The target, a DUF3958 family protein from Enterococcus, presents a helical surface on which greasy and charged side chains sit close together. Phenylalanines, valines, a methionine and an isoleucine offer hydrophobic patches, while glutamates, an aspartate, lysines and an arginine lie among or beside them. A binder must cover the first group without stranding its own polar groups, and meet the second without setting like charges against each other. The binder here is a minibinder built mainly from two helices. Structures and binding effects alike are computed; nothing here has been measured.

Target sequence: MTENIADKELELNGQLRLINEQREENYTSLRKLDESERFIQDVYAMEQHFLTDLSEVFHTSDSAQFLHDSEQEHRECKHRSFTQLEEQFEALQQEKLTLVEKENDLLDERSTMLQRKDAADEY
Starting binder sequence: MDKYIKRALKRLKKFGKELEDLIDELAEKGLINDEDVKKALKALKKYDEQVKKIERKDKKRKK

A model of the two together, with the target as the first chain:
């Protein structure tokens, strides 16, 4: 009787420990993604500043077309990069919600098991 | 995460090479004068230095 409850409690506590580790990894991934986003913002800000500096040098129609094409590519790459970062952020946030739900389910299961143990001990 | 940063750095280096090739082509065709070539090469050198600084920051961040 108590042996089966003790085995189940040990199993649930092990699963809760695993979920806690996964939640810590998820938090670290979210923080690293935020750091990468700021880093990439700096990269594109530096590129924009460089393109502005070049616009003061290039005056002919051929160089102006190169700058126009380069500025368009800059905008397109910037948009694509931040769209991909947004998608990763959304995926990590959904993972966070899933881990919270799993943790709550395990906590509910443990609570129910402990209530059954208390009832059995009364007899 | 590191994949997006590596891609961005690779793009910056490729852009620097493409710009150098364009400056050489425009100078050979006589479409920019020597003073503008000099200014463009100075700006490119500064750009390359900034790309290297970003690369060093990225390596420190990974550790």
């Amino acid at each position: 009787m108590t042996e089966n409850i003790a085995d189940k409690e040990l199993e649930l506590n092990g699963q809760l420990r695993l979920i806690n580790e996964q939640r810590e990894e998820n938090y670290t991934s979210l923080r690293k993604l935020d750091e990468s986003e700021r880093f990439i913002q700096d990269v594109y800000a530096m590129e924009q500043h460089f393109l502005t500096d070049l616009s003061e040098v290039f005056h002919t129609s051929d160089s102006a077309q190169f700058l126009h094409d380069s500025e368009q590519e800059h905008r397109e790459c910037k948009h694509r990069s931040f769209t991909q970062l947004e998608e990763q952020f959304e995926a990590l946030q959904q993972e966070k919600l899933t881990l919270v739900e799993k943790e709550n389910d395990l906590l509910d299961e443990r609570s129910t098991m402990l209530q059954r143990k208390d009832a059995a001990d009364e007899y | 995460m590191d994949k997006y940063i590596k891609r961005a750095l690779k793009r910056l280096k490729k852009f620097g090479k493409e710009l150098e090739d364009l400056i050489d082509e425009l100078a050979e065709k006589g479409l920019i004068n020597d003073e503008d070539v000099k200014k463009a090469l100075k700006a490119l050198k500064k750009y390359d230095e900034q790309v290297k600084k970003i690369e060093r920051k990225d390596k420190k961040r990974k550790k």

In the starting model, the binder's first helix places Ile5, Leu12, Phe15, Leu19 and Leu22 against target residues running from Ser36 and Phe39 through Val43 and Phe50 to Phe58 and Phe66. Arg11 forms a salt bridge with the target's Glu47. The second helix adds Tyr47 and Ile54, which share the target's Met46, and Lys39, which rests on Val57. This is the first parent sequence.

The first mutant carries Y47H, on the binder's second helix, and its predicted binding is reduced. In the parent sequence Tyr47 covers the target's Met46 and Phe50; for His47 the model offers no reliable placement. Histidine's ring is smaller and more polar than tyrosine's, which probably suits this greasy pair less well. The parent sequence stays as it was.

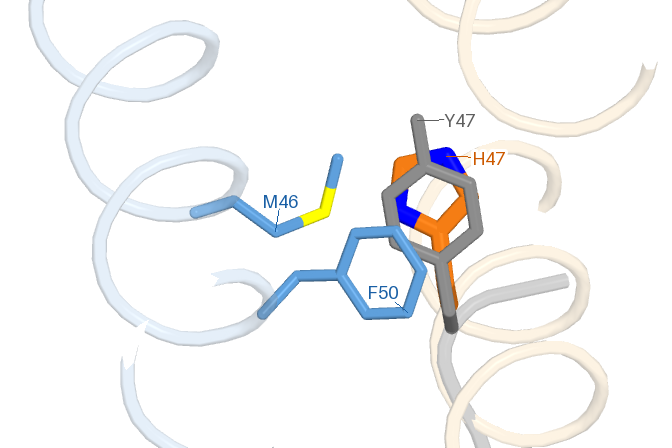
Close-up of Y47H, with the old side chain in gray, the new one in orange and the target's Met46 and Phe50 in blue. Only one of the repeated predictions is pictured each time, with dashes for its possible hydrogen bonds; some don't hold up in repeat predictions, and the text doesn't count them.

Next comes L12V, on the first helix, which leaves predicted binding unchanged. Leu12 touches the target's Val43, Met46 and Glu47, whereas the shorter Val12 keeps only Met46. Binder residue Val51 picks up a contact with Met46, while Met1 loses Leu33. The new contact may partly offset the losses. The swap is not carried forward.

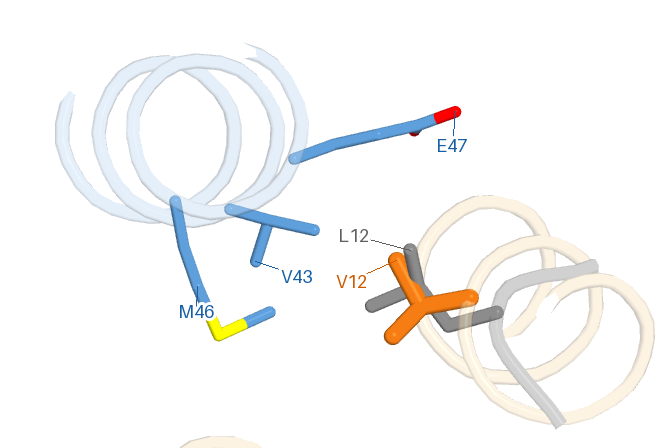
Close-up of L12V, with the target's Val43, Met46 and Glu47.

In the I54W mutant, a large aromatic replaces isoleucine on the second helix, and predicted affinity is about the same. Trp54 keeps Phe39, Val43 and Met46 of the target and adds Asp42, and binder Ala43 gains Phe50. In exchange, Leu12 loses Met46, Ala40 loses Phe58 and Asp58 loses Phe39. The extra bulk seems to trade contacts rather than add to them, and Ile54 remains.

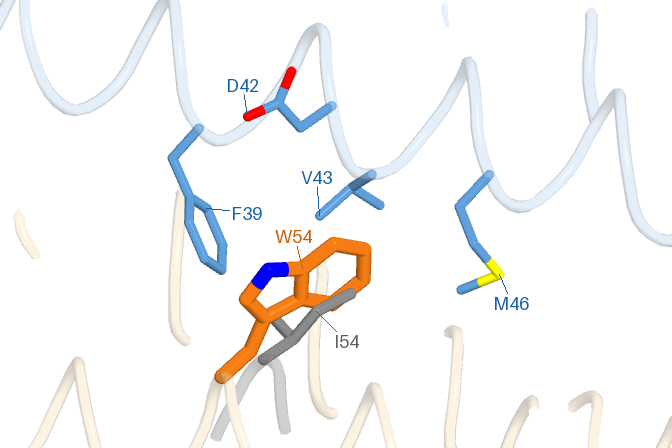
Close-up of I54W, with the target's Phe39, Asp42, Val43 and Met46.

The L31F mutant changes the loop between the binder's helices, and the swap is expected to hurt. Leu31 has only slight contact with the target's Thr60 and Asp62, and Phe31 has no dependable position in the model. A bulkier ring beside two polar residues may find little to hold, though such sparse contacts explain the drop only weakly. The parent sequence is kept.

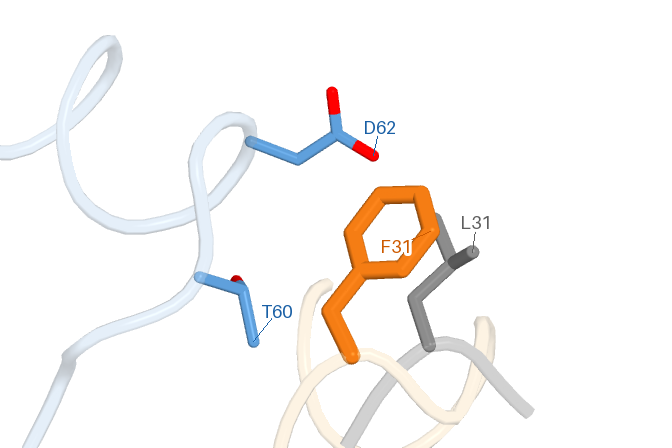
Close-up of L31F, with the target's Thr60 and Asp62.

Three swaps arrive together in the next mutant: F15Y, D36E and R61N. Predicted binding is reduced. Phe15 sits on the first helix against the target's Phe50, Leu51, Phe66 and Ser70; Asp36 touches Val57; Arg61 lies loosely near Glu35 and Ser36. None of the three replacements is placed with confidence. Tyrosine's added hydroxyl could be unwelcome among those hydrophobic neighbors, but the trial cannot say which swap does the damage. All three are dropped.

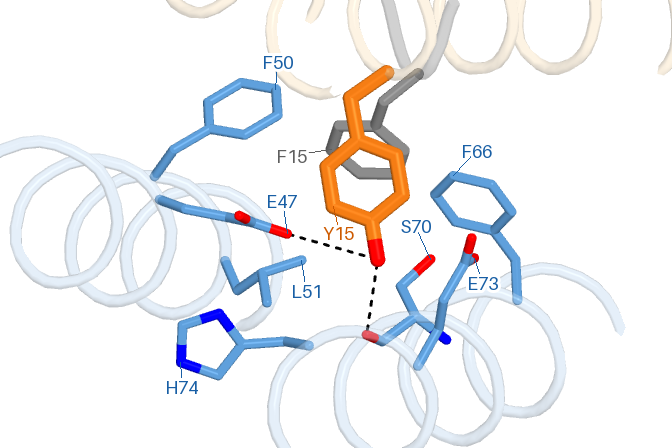
Close-up of F15Y, with the target's Glu47, Phe50, Leu51, Phe66, Ser70, Glu73 and His74.

Position 47 returns with Y47N, and predicted affinity is lower than for the parent sequence. Where Tyr47 covers the target's Met46 and Phe50, Asn47 has no trustworthy pose. Asparagine is small, polar and without a ring, so it likely offers these two residues little. Tyr47 stays.

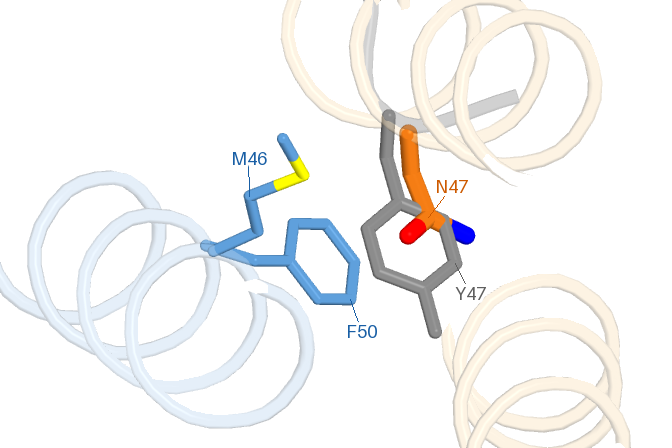
Close-up of Y47N, with the target's Met46 and Phe50.

The Y47F mutant differs from its parent by a single hydroxyl group, and its predicted binding is unchanged. Phe47 makes the same contacts with the target's Met46 and Phe50, though binder Leu12 loses its own contact with Met46. The hydroxyl therefore appears to matter little here. The tyrosine is nevertheless retained.

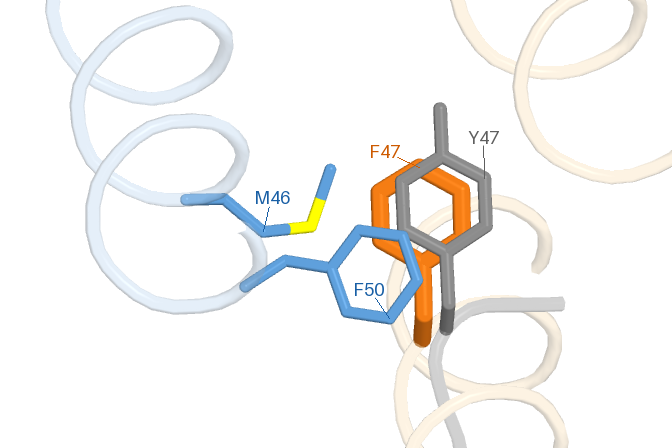
Close-up of Y47F, with the target's Met46 and Phe50.

With K39I, a charged side chain on the second helix gives way to a hydrophobic one, and predicted binding does not move. Ile39 rests on the target's Val57 just as Lys39 does. Elsewhere, binder Glu18 now lies near the target's Glu73, a pairing of like charges that could cancel some benefit from the greasier side chain. The parent sequence keeps its lysine.

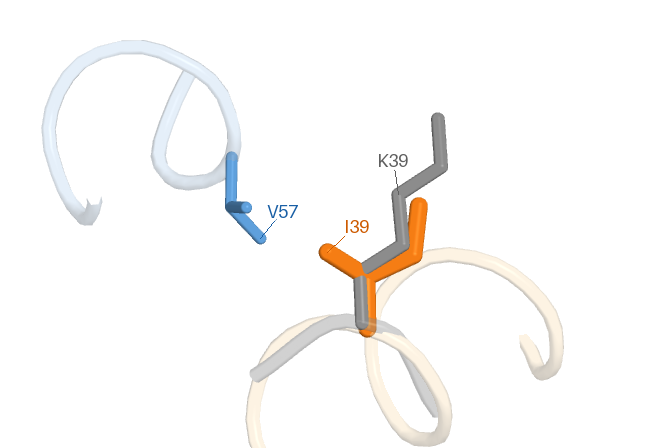
Close-up of K39I, with the target's Val57.

The L22W mutant enlarges a first-helix side chain, with no real change in predicted affinity. Leu22 touches only the target's Phe66; Trp22 reaches Phe58 and Ser63 as well. But binder Leu19 gives up Phe58, and Glu18 again comes close to Glu73. The larger surface seems partly to replace a neighbor's contact. Leu22 remains.

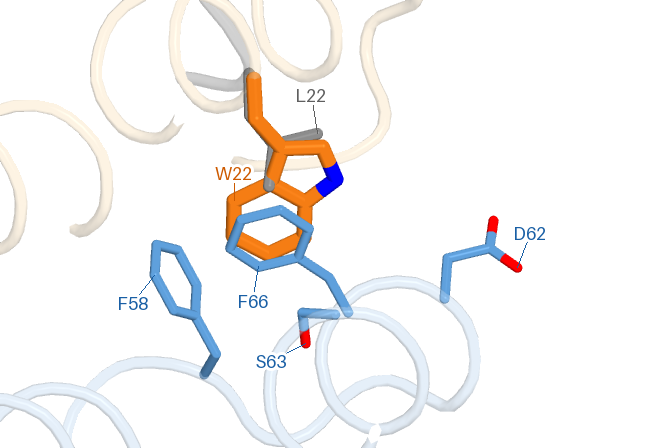
Close-up of L22W, with the target's Phe58, Asp62, Ser63 and Phe66.

In the I54H mutant, histidine takes the second-helix position where tryptophan was tried, and predicted binding is greatly improved. His54 touches the same target residues as Ile54: Phe39, Val43 and Met46. Binder Ala43 gains Phe50, while Leu12 loses Val43 and Met46 and Ala40 loses Phe58. The contacts do not account for so large a gain. I54H is carried forward, and the mutant becomes the new parent sequence.

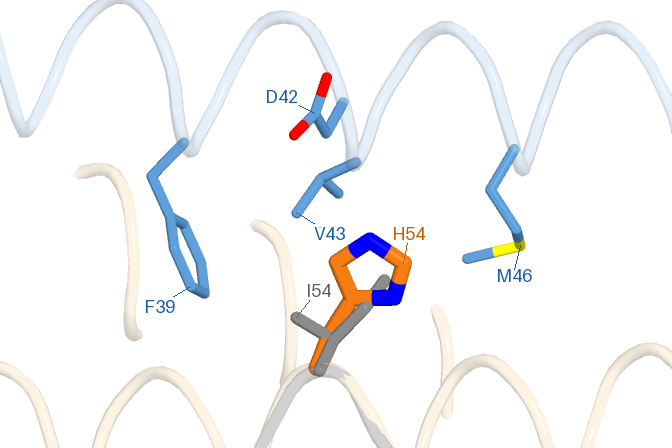
Close-up of I54H, with the target's Phe39, Asp42, Val43 and Met46.

L26E puts a negative charge near the end of the first helix, and the mutant is predicted to bind about as well as its parent. Leu26 has only a light contact with the target's Ser63. Glu26 lies against Phe58 and hydrogen-bonds to Thr60. The new polar contact may do no more than repay the cost of giving up a hydrophobic side chain. Leu26 stays.

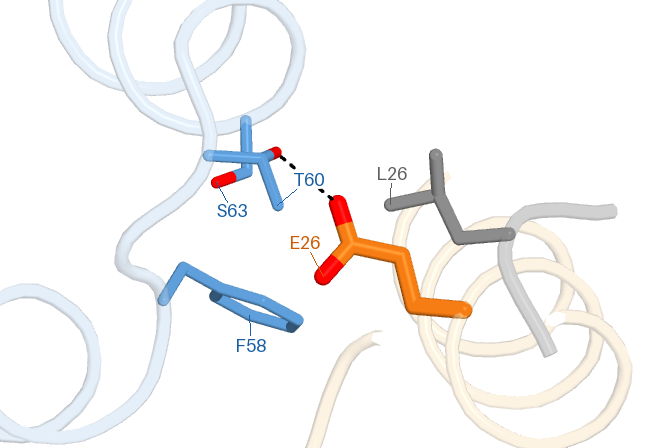
Close-up of L26E, with the target's Phe58, Thr60 and Ser63.

The A43F mutant replaces a small second-helix residue with a large aromatic, and predicted affinity is much lower. Phe43 itself gains contacts, adding the target's Asp53 and Val57 to Phe50. Around it, though, Asp36 loses Val57, Arg61 loses its hydrogen bond to Ser36, and Arg7 moves near the like-charged Arg80 while hydrogen-bonding to Gln84. Arg11 gains a hydrogen bond to the backbone of Ser70. The bulk probably disturbs more than it contributes, and Ala43 is kept.

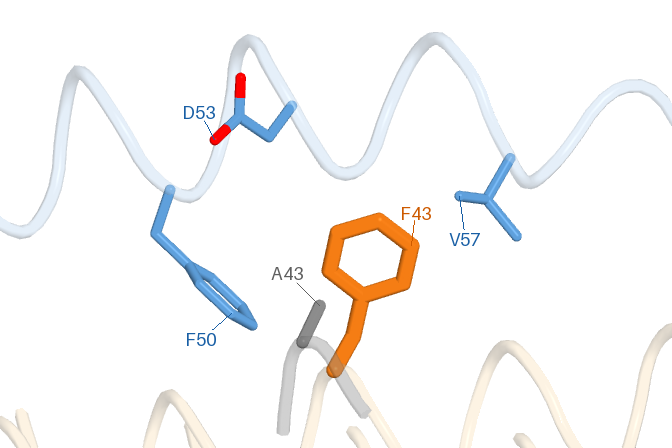
Close-up of A43F, with the target's Phe50, Asp53 and Val57.

For I5K, on the first helix, the predicted loss is also large. Ile5 nestles against the target's Ser36, Phe39 and Ile40, and Lys5 has no reliable placement there. A positive charge is likely a poor match for a site lined by phenylalanine and isoleucine. The parent sequence is unchanged.

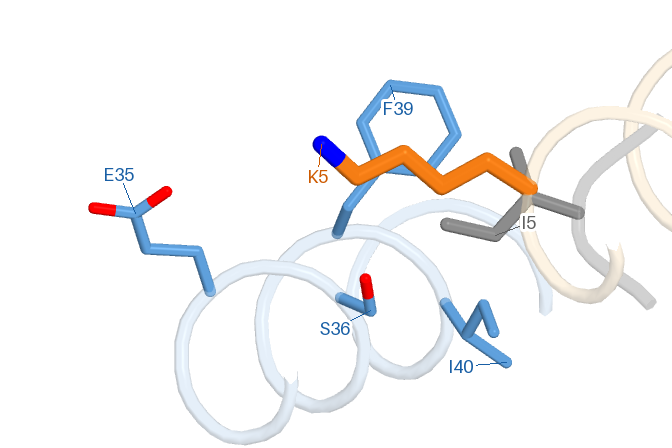
Close-up of I5K, with the target's Glu35, Ser36, Phe39 and Ile40.

The Y4V mutant trims a first-helix aromatic to a small hydrophobic side chain, and it is predicted to bind far better. In the current parent Tyr4 touches the target's Ile40 and Leu85; Val4 instead meets Ser81 and Gln84. Binder Leu9 gains Val43, while Ile5 loses Ile40. A smaller side chain may let its neighbors settle differently, but this exchange of contacts does not clearly explain the size of the effect. Y4V joins I54H in the new parent sequence.

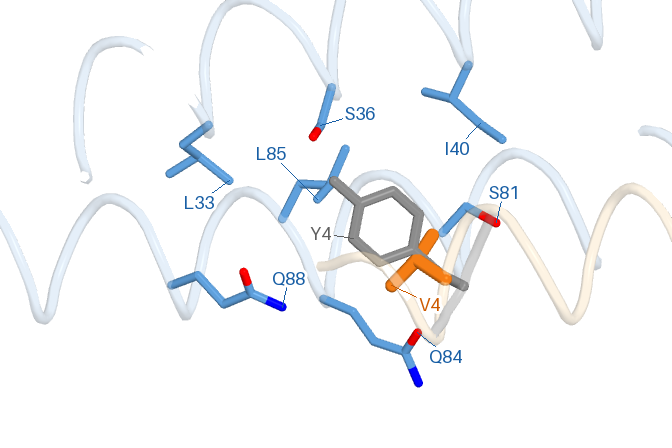
Close-up of Y4V, with the target's Leu33, Ser36, Ile40, Ser81, Gln84, Leu85 and Gln88.

Another triple mutant combines F15L, D48Q and R56K, and its predicted binding is severely reduced. Leu15 keeps the target's Phe50 and Phe66 and gains Glu47, but loses Leu51 and Ser70. Positions 48 and 56 have no steady target contact before or after. Arg11 gains a salt bridge with Glu73 and Leu12 gains Val43, while Leu9 loses Val43 and Arg61 loses Phe39. The lost aromatic ring is a plausible cause, but this mutant alone cannot prove it. None of the swaps is retained.

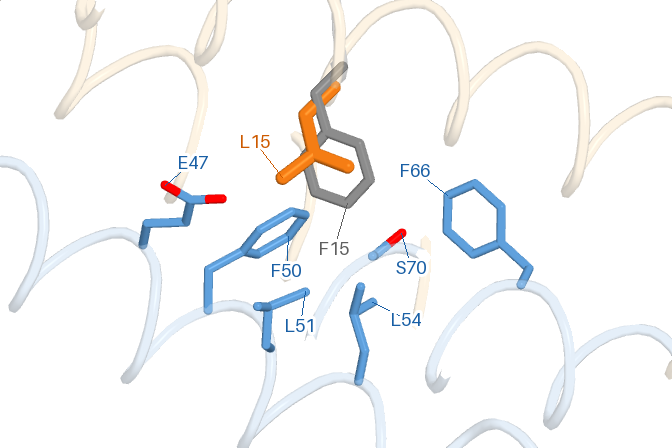
Close-up of F15L in the triple mutant, with the target's Glu47, Phe50, Leu51, Leu54, Phe66 and Ser70.

F15L on its own, in the same parent, also brings a large predicted loss. Leu15 makes the same contacts as in the triple mutant. Val4 and Ile5 both gain Ile40, and Arg11 again gains Glu73, yet Leu9 loses Val43 and Ala43 loses Phe50. So this one swap is enough for a severe drop, probably because leucine lacks the ring that phenylalanine sets among its hydrophobic neighbors. Phe15 stays.

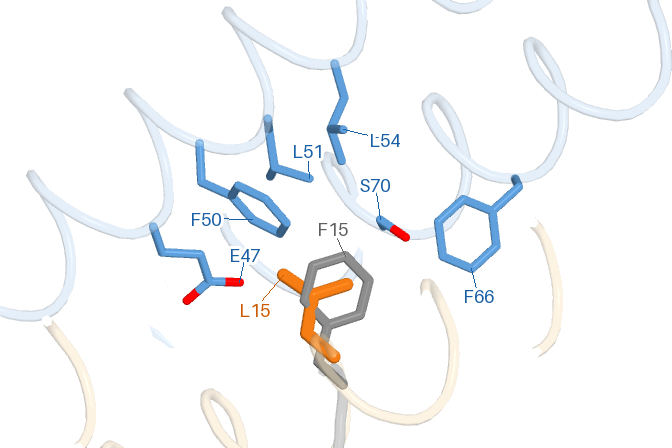
Close-up of F15L as a single swap, with the target's Glu47, Phe50, Leu51, Leu54, Phe66 and Ser70.

The next mutant joins L19T, K52A and R61M, and predicted binding is improved, by a clear but not dramatic step. Thr19 keeps the target's Phe50 and Leu54 but gives up Phe58. Position 52 has no steady target contact with either residue. Met61 exchanges Arg61's hydrogen bond to Ser36 for contact with Glu35, and keeps Phe39. Val4 gains Ile40 and Leu85, Ile5 gains Ile40, and Leu9 loses Val43. The credit cannot be divided among the three swaps, and all of them enter the new parent sequence.

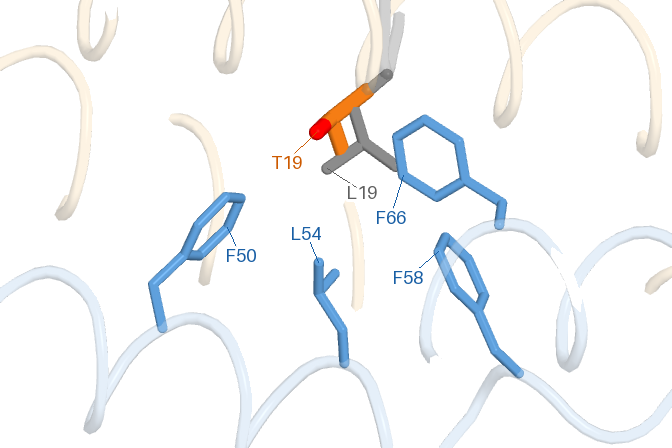
Close-up of L19T, with the target's Phe50, Leu54, Phe58 and Phe66.

L44H places a more polar ring on the second helix, and predicted affinity holds level. His44 touches the target's Phe50, as Leu44 does. The hydrogen bond from Met1's backbone to Gln88 disappears. With the local contact preserved, the position seems to accept either side chain. Leu44 remains.

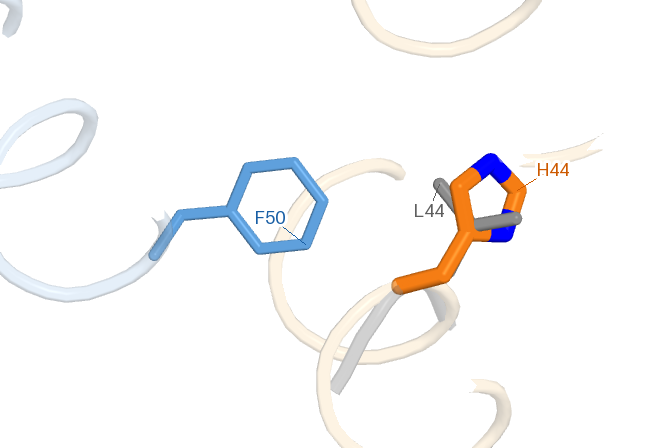
Close-up of L44H, with the target's Phe50.

The M61K mutant restores a positive charge at position 61, and predicted binding is again about the same. Met61 rests on the target's Glu35 and Phe39; Lys61 has only a faint contact with Glu35, and binder Lys57 loses Phe39. Lysine's charge may compensate near a glutamate, or the methionine's contacts may simply count for little. Met61 is kept.

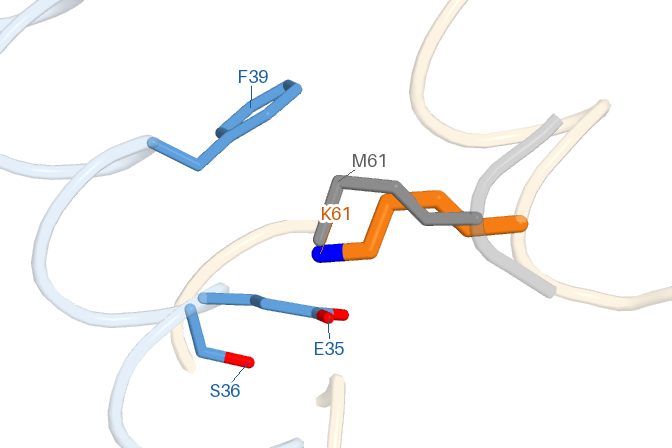
Close-up of M61K, with the target's Glu35, Ser36 and Phe39.

The overall best design is therefore the mutant that combines I54H, Y4V, L19T, K52A and R61M, and its predicted binding is far better than the starting binder's.

Best binder sequence: MDKVIKRALKRLKKFGKETEDLIDELAEKGLINDEDVKKALKALKKYDEQVAKHERKDKKMKK

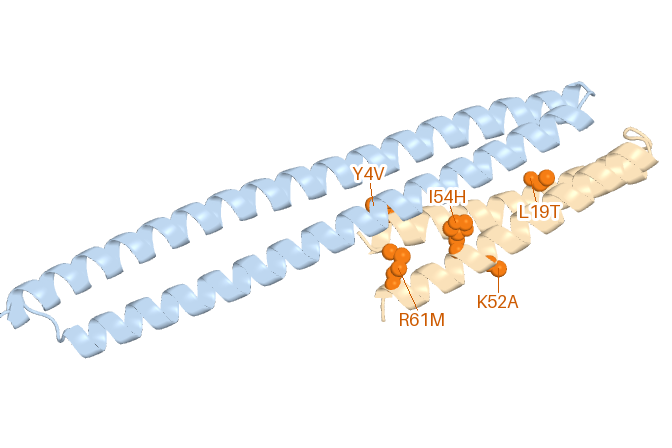
The whole final complex, with the target in pale blue, the binder in pale orange and the side chains that differ from the start as orange spheres.

In this model, Val4 touches the target's Ile40, Ser81, Gln84 and Leu85, Phe15 holds its full set of contacts, and Arg11 keeps its salt bridge with Glu47.

What the predictions favor is a binder with a few firm hydrophobic anchors. Position 15 wants phenylalanine: leucine alone is costly, and tyrosine fails in company with other swaps, so its own effect is unsettled. Position 47 wants a large, mostly hydrophobic ring over Met46 and Phe50; tyrosine and phenylalanine serve equally, while histidine and asparagine are expected to hurt. Position 5 favors isoleucine over a charged lysine near Phe39 and Ile40.

Size matters as well. Alanine at position 43 is strongly preferred to phenylalanine, even though the larger residue touches more of the target, and valine at position 4 is strongly preferred to tyrosine. In the loop, leucine at position 31 is favored over phenylalanine. Position 54 favors histidine over isoleucine, for reasons the contacts leave open, while tryptophan there brings no gain over isoleucine.

Positions 12, 22, 26, 39 and 44 each tolerate the one replacement tried, as does position 61 when methionine becomes lysine. Threonine at 19, alanine at 52 and methionine at 61 help as a set, with their separate shares unknown. The predictions therefore advise against placing charge or small polar groups on the central greasy patch, and against adding bulk merely to gain contacts.